Interviewer: What surface does this minibinder cover on its target, a bacterial assembly protein?

Designer: Mostly beta strands and nearby loops. All structures and outcomes here are computed, not measured.

Interviewer: The target is: MKVDGDVRSTDQIQGQLAVRVEQLKQDALEVNLLQLDGKGTEKQHTLQLKVDGKPVSGQLALAGSFDRQQQRWRGNLNNTRFDTPVGEWRLTRAIALDYLNSQQKISVGPHCWQNPDAEVCVPKTIEASAASGQASVVAEPL

The starting binder is: GVKITIEMYLSNDDGDTYKELTYVDDDDGEFDFTFEEFEKFVKKLVDDDDSEFIYFMLLIVFFILKFLKKFLKLLLKFFKKKKN

Modelled complex:
């Protein structure tokens, strides 16, 4: 009698991503190297960003899951740190991120940034969608 | 000038085989393009059967880069005002 449990395979996409931007200079910003590394599957993936530049260097990490049926991505931004001319800024808790592709709607959960001298918070969820100006989010000051 | 390299390795057979997608751009152009320009760029990279997840991951990259630029500028202005 053959065991049917071993036949359960997953055909979800898996892989690695590397994005590298070198020698970017625009206005007062200089980026010597921006490196974004990603890995995983549709259902579970991570991204890590490192930036070596002026006036700011830093890093962040993102972990997420894409639901193909709902066309929805959910994730968390964590492990985020930036060194700036006014000191180091760290994220005090993970930022919940939610993107619904069918409505082109993004949600950014509440969070705070902390420096040795200060804390700056986003106290409530930020939402933006295509019905309210997804193009303005891409082309405007956001 | 600026150089942008994108490398991606994807498997849909549990790691048995991988498809490689590689893009390199070393023009002296600006690193600030519209969502429409980004869509054309992504479509050139992922004009394959596997595209929805890959498209979304590159969309995330696009938004991270745009957000980072805007956020850092705003943060520096805010903190500079507080320290002054």
């Amino acid at each position: 009698m053959k065991v049917d449990g071993d036949v359960r395979s997953t055909d979800q996409i898996q892989g690695q991503l590397a994005v590298r931007v070198e020698q970017l200079k625009q206005d007062a910003l200089e980026v010597n190297l921006l490196q974004l590394d990603g890995k995983g599957t549709e259902k579970q993936h991570t991204l890590q960003l490192k930036v070596d530049g002026k006036p700011v260097s830093g890093q962040l990490a993102l972990a997420g899951s894409f639901d193909r049926q709902q066309q929805r991505w959910r994730g968390n931004l964590n492990n985020t740190r930036f060194d700036t001319p006014v000191g180091e800024w760290r994220l005090t808790r993970a930022i919940a991120l939610d993107y619904l592709n069918s409505q082109q709607k993004i949600s950014v959960g509440p969070h705070c940034w902390q420096n040795p001298d200060a804390e700056v918070c986003v106290p409530k969820t930020i939402e933006a969608s295509a019905a309210s100006g997804q193009a303005s989010v891409v082309a405007e000051p956001l | 000038g600026v150089k942008i390299t994108i490398e991606m390795y994807l498997s849909n057979d549990d790691g048995d085989t991988y498809k490689e997608l590689t893009y390199v751009d070393d023009d002296d152009g600006e690193f600030d393009f519209t969502f429409e320009e980004f869509e054309k760029f992504v479509k050139k990279l992922v004009d394959d059967d596997d595209s929805e997840f890959i498209y979304f991951m590159l969309l995330i990259v696009f938004f991270i880069l745009k957000f980072l630029k805007k956020f850092l500028k705003l943060l520096l202005k805010f903190f500079k005002k507080k320290k002054n």

What does K3R+D14R+L72N do?

Designer: This mutant is predicted to bind worse than the start. The changes fall in the binder's strand, a loop and its second helix. Neither design docks convincingly, so contacts offer no explanation.

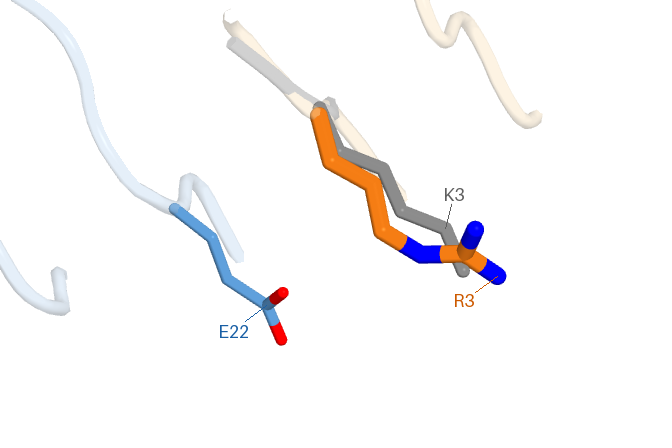
K3R near target Glu22, with the old side chain gray, the new orange and target residues blue. Throughout, dashed lines are the polar contacts of just the one model drawn; the text goes by what most predictions agree on, which may be fewer bonds.

Interviewer: And F79Y, in the second helix?

Designer: Predicted binding is about the same. The new tyrosine rests against target Pro85, where phenylalanine had no reliable placement, but the start remains the best design so far.

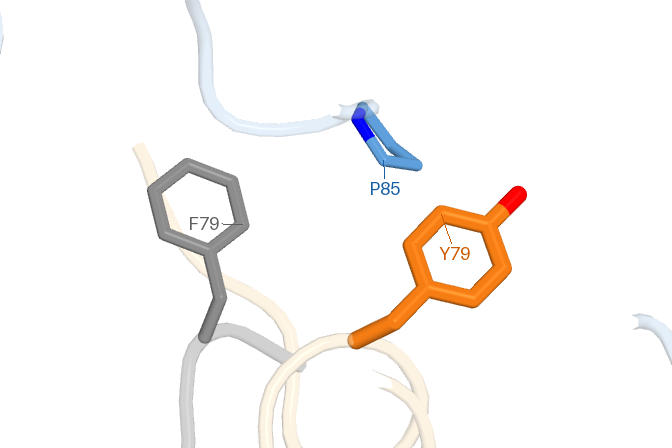
F79Y by target Pro85, with the old binder overlaid on the new pose.

Interviewer: What about F53H+L65E+L72V?

Designer: It is expected to be a weaker binder. Each change makes the second helix less hydrophobic, which may matter, but there is no trustworthy pose to check.

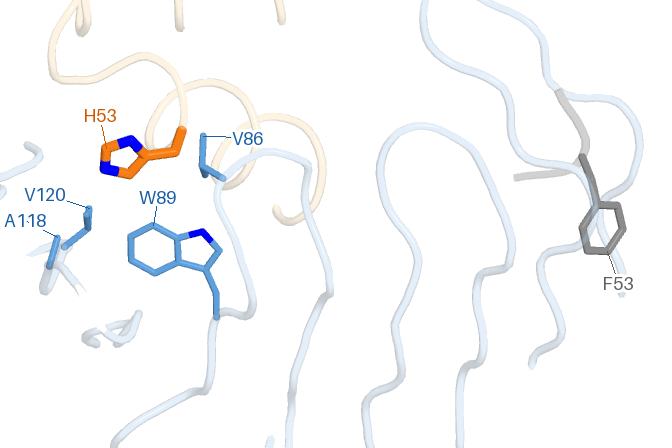
F53H with target Val86, Trp89, Ala118 and Val120, the old binder overlaid on the new pose.

Interviewer: F31A+K66R+F79L?

Designer: Binding is predicted to stay similar. A binder loop and the second helix each lose an aromatic ring, and the docking remains uncertain.

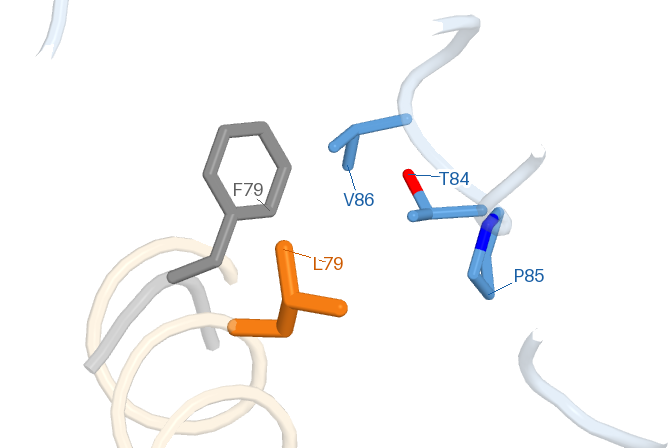
F79L by target Thr84, Pro85 and Val86, with the old binder overlaid on the new pose.

Interviewer: How does S11R fare, in the strand?

Designer: Expected binding hardly moves. Arg11 forms a backbone hydrogen bond with target Gln14, which needs no particular side chain. We still keep the start.

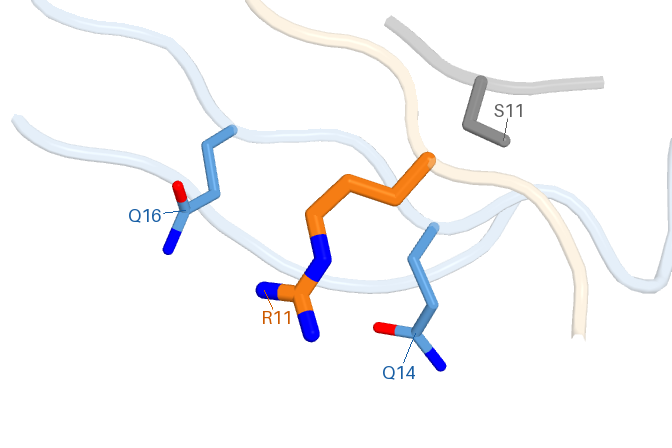
S11R beside target Gln14 and Gln16.

Interviewer: And T5I+Y9I+I60V?

Designer: It is predicted to bind far better and becomes the best design so far. A defined pose emerges: binder Ile5 and Ile9 pair backbone to backbone with target Arg20 and Gln16, while Val60, in the second helix, nestles against target Trp73 and Tyr99. Isoleucine favors strands and may steady the pairing, but no single change can be credited.

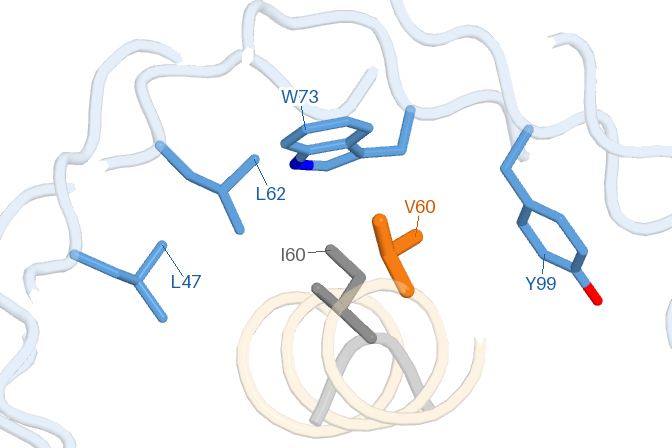
I60V among target Leu47, Leu62, Trp73 and Tyr99.

Interviewer: Building on that, what does D13E do?

Designer: It is predicted to diminish binding sharply. Asp13, in a binder loop, sat near the like-charged target Asp11; with glutamate, the pose becomes unreliable. The charge is unchanged, so the loop may depend on aspartate's shape.

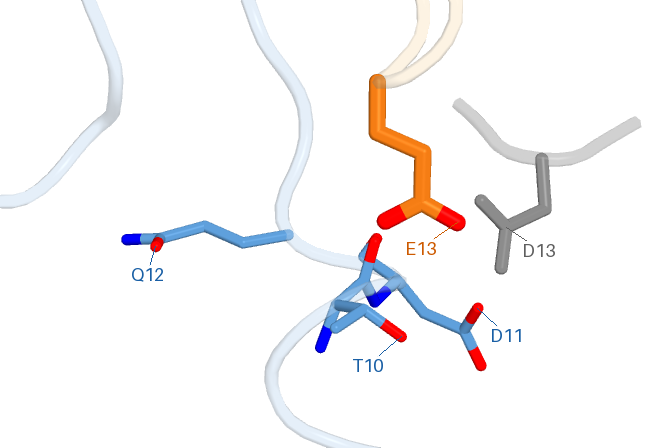
D13E overlaid on the earlier pose, near target Thr10, Asp11 and Gln12.

Interviewer: D49P+F56H+F63P, all in the second helix?

Designer: Expect a much weaker binder. Pro49 loses aspartate's salt bridge to target Arg68. His56 hydrogen-bonds to target Gln71 and Asn101 but gives up Tyr99, and Pro63 trades target Ala128 for Ala130. The prolines may also distort the helix.

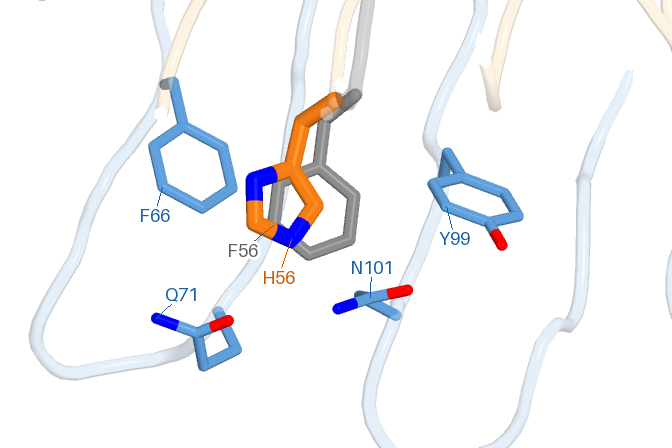
F56H among target Phe66, Gln71, Tyr99 and Asn101.

Interviewer: What about G1N+K3H+K69R?

Designer: This mutant is predicted to bind far worse, with no dependable pose. Binder Gly1 had only grazed the target, Lys3 paired with target Glu22 through the backbone, and helical Lys69 engaged target Gln26 and Asp27. Arginine keeps the charge, and the culprit is unclear.

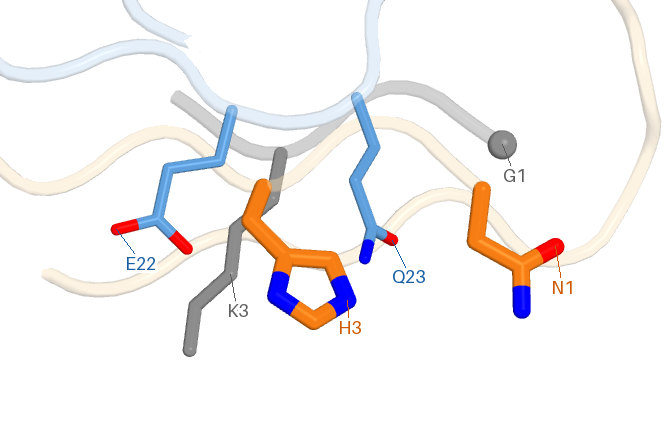
K3H and G1N beside target Glu22 and Gln23.

Interviewer: And V2M+S11T+M57S?

Designer: Predicted binding drops steeply, and the docking becomes uncertain. Binder Val2 had leaned on target Gln23 and Leu24, Ser11 paired with target Gln14, and helical Met57 covered target His45 and Leu47. Serine may be too small and polar to replace that methionine, though it is not tested alone.

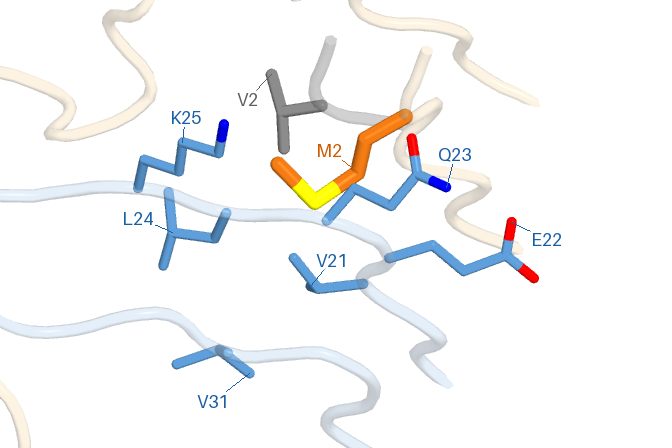
V2M overlaid on the earlier pose, near target Val21, Gln23 and Leu24.

Interviewer: How does E7K+K66Q+L75P fare?

Designer: It is expected to be a far weaker binder. The pose shifts, although strand residue Lys7 keeps its backbone bond to target Ala18. In the second helix, Gln66 loses a faint touch on target Gln26, and Pro75 loses leucine's packing on target Trp89. Helix disruption is again plausible.

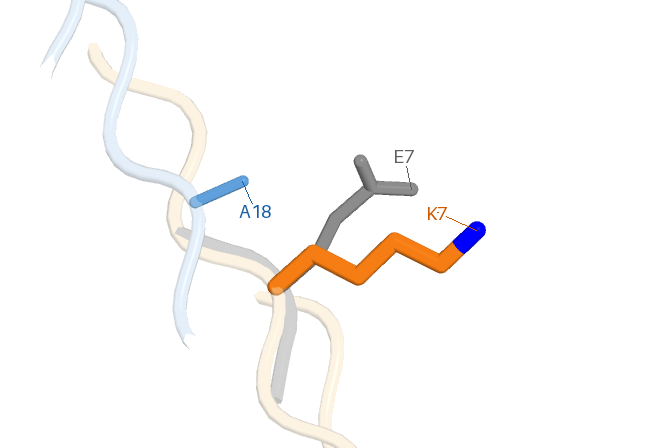
E7K beside target Ala18.

Interviewer: E39R, in the first helix?

Designer: It is predicted to boost binding, and we carry it forward as the best design so far. Both side chains merely brush target Gln104, so the effect may be indirect. Binder Glu52 swaps its salt bridge with target Arg68 for a hydrogen bond to Gln71, which binder Phe56 now also contacts.

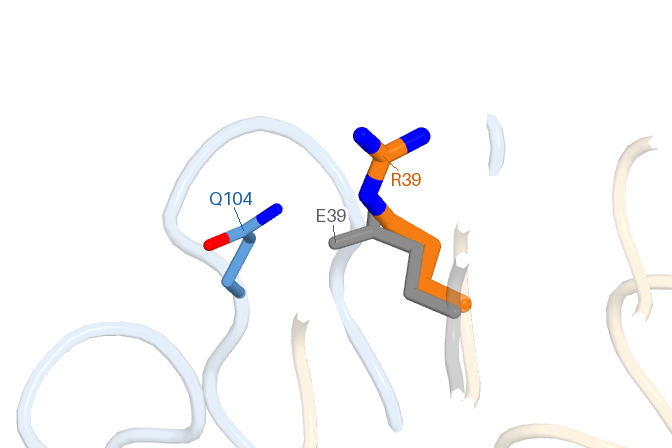
E39R near target Gln104.

Interviewer: What does K3I+I9Y+F56Y do?

Designer: It is predicted to bind much worse. Binder Ile3 and Tyr9 keep their backbone pairing, Tyr9 adds packing on target Gln16, and Tyr56 gains hydrogen bonds to target Gln71 and Asn101. Elsewhere, binder Phe31 loses its backbone bond to target Lys25, and Asn12 leaves target Ile13. Those losses may outweigh the gains.

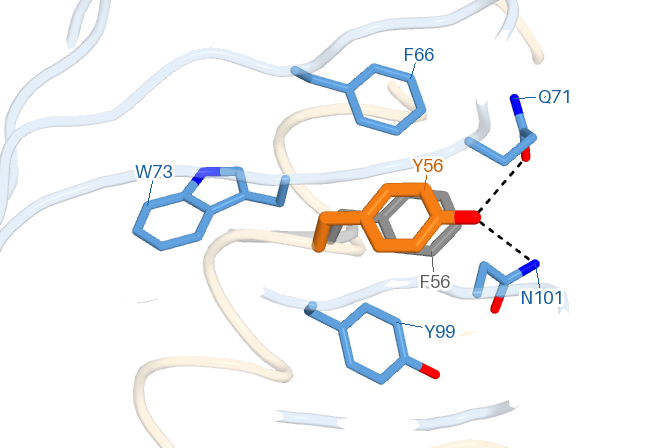
F56Y among target Phe66, Gln71, Trp73, Tyr99 and Asn101.

Interviewer: And K69Y?

Designer: Predicted binding is essentially unchanged, so lysine stays. Tyrosine replaces the salt bridge to target Asp27 with a hydrogen bond and reaches target Leu29, while binder Phe31 and Asp32 lose contacts with target Gln26. The exchange appears to balance.

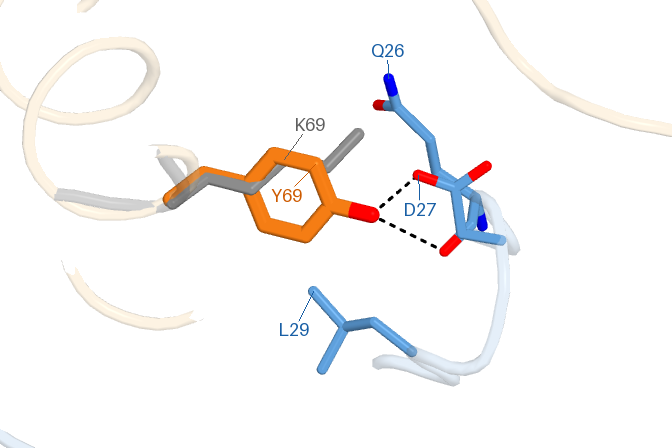
K69Y beside target Gln26, Asp27 and Leu29.

Interviewer: What about L72F?

Designer: It is expected to bind about as well, and is not kept. Leucine touched target Phe82; the larger ring also reaches Thr84, Trp89 and Trp113. Binder Lys73 loses its salt bridge to target Asp27, perhaps offsetting that packing.

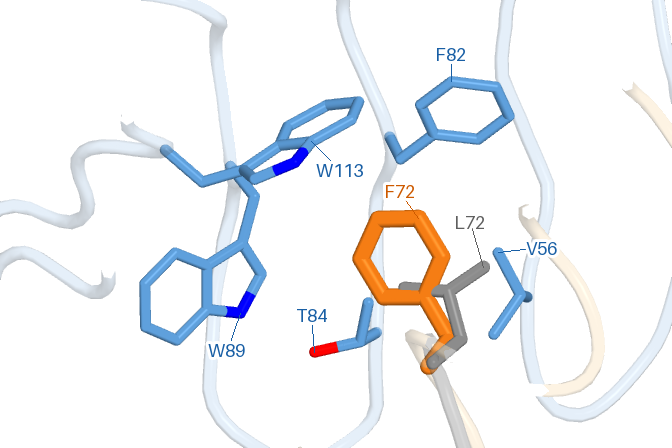
L72F among target Phe82, Thr84, Trp89 and Trp113.

Interviewer: And D13K?

Designer: It is predicted to diminish binding greatly. Binder Asp13 has no stable contact in the best design so far, and lysine only skims target Gln12, while binder Asp49 loses its salt bridge to target Arg68. Longer side chains of either charge fare poorly here, suggesting that aspartate supports the loop's shape.

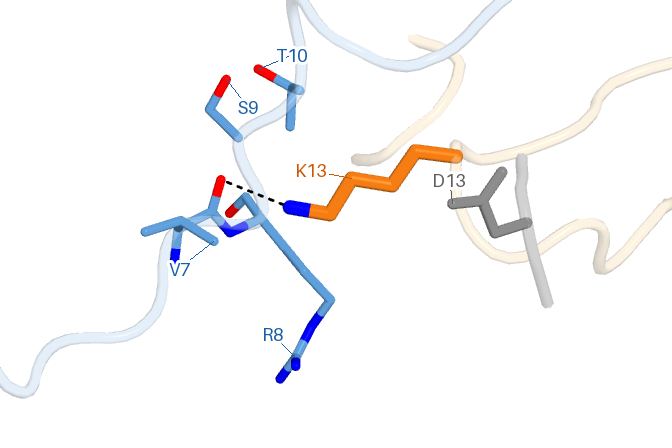
D13K near target Val7, Arg8, Ser9 and Thr10.

Interviewer: Which design is best overall?

Designer: The one carrying T5I+Y9I+E39R+I60V, predicted to bind far better than the start: GVKIIIEMILSNDDGDTYKELTYVDDDDGEFDFTFEEFRKFVKKLVDDDDSEFIYFMLLVVFFILKFLKKFLKLLLKFFKKKKN

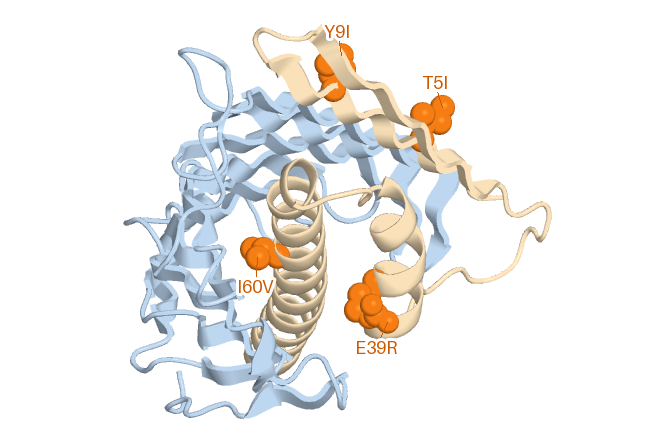
The final complex, with the target pale blue, the binder pale orange and changed side chains as orange spheres.

Interviewer: What does this target want from a binder?

Designer: The predictions favor a strand that pairs through its backbone with target Gln14 to Glu22, with isoleucines at binder positions 5 and 9. Alongside it, they favor a long hydrophobic helix: binder Phe56 against target Phe66 and Tyr99, a compact Val60 against Trp73, Met57 against Leu47, and Leu68, Leu72, Leu75 and Phe79 over the patch around Phe82 and Trp89. At the edges, binder Asp49 meets target Arg68, and position 69 accepts lysine or tyrosine beside target Asp27.

They also favor arginine at binder position 39 and keeping Asp13, though neither makes much direct contact. Prolines in the long helix and polar replacements on its hydrophobic face look best avoided, although these appear only in combined changes. Extra contacts alone need not improve predicted binding.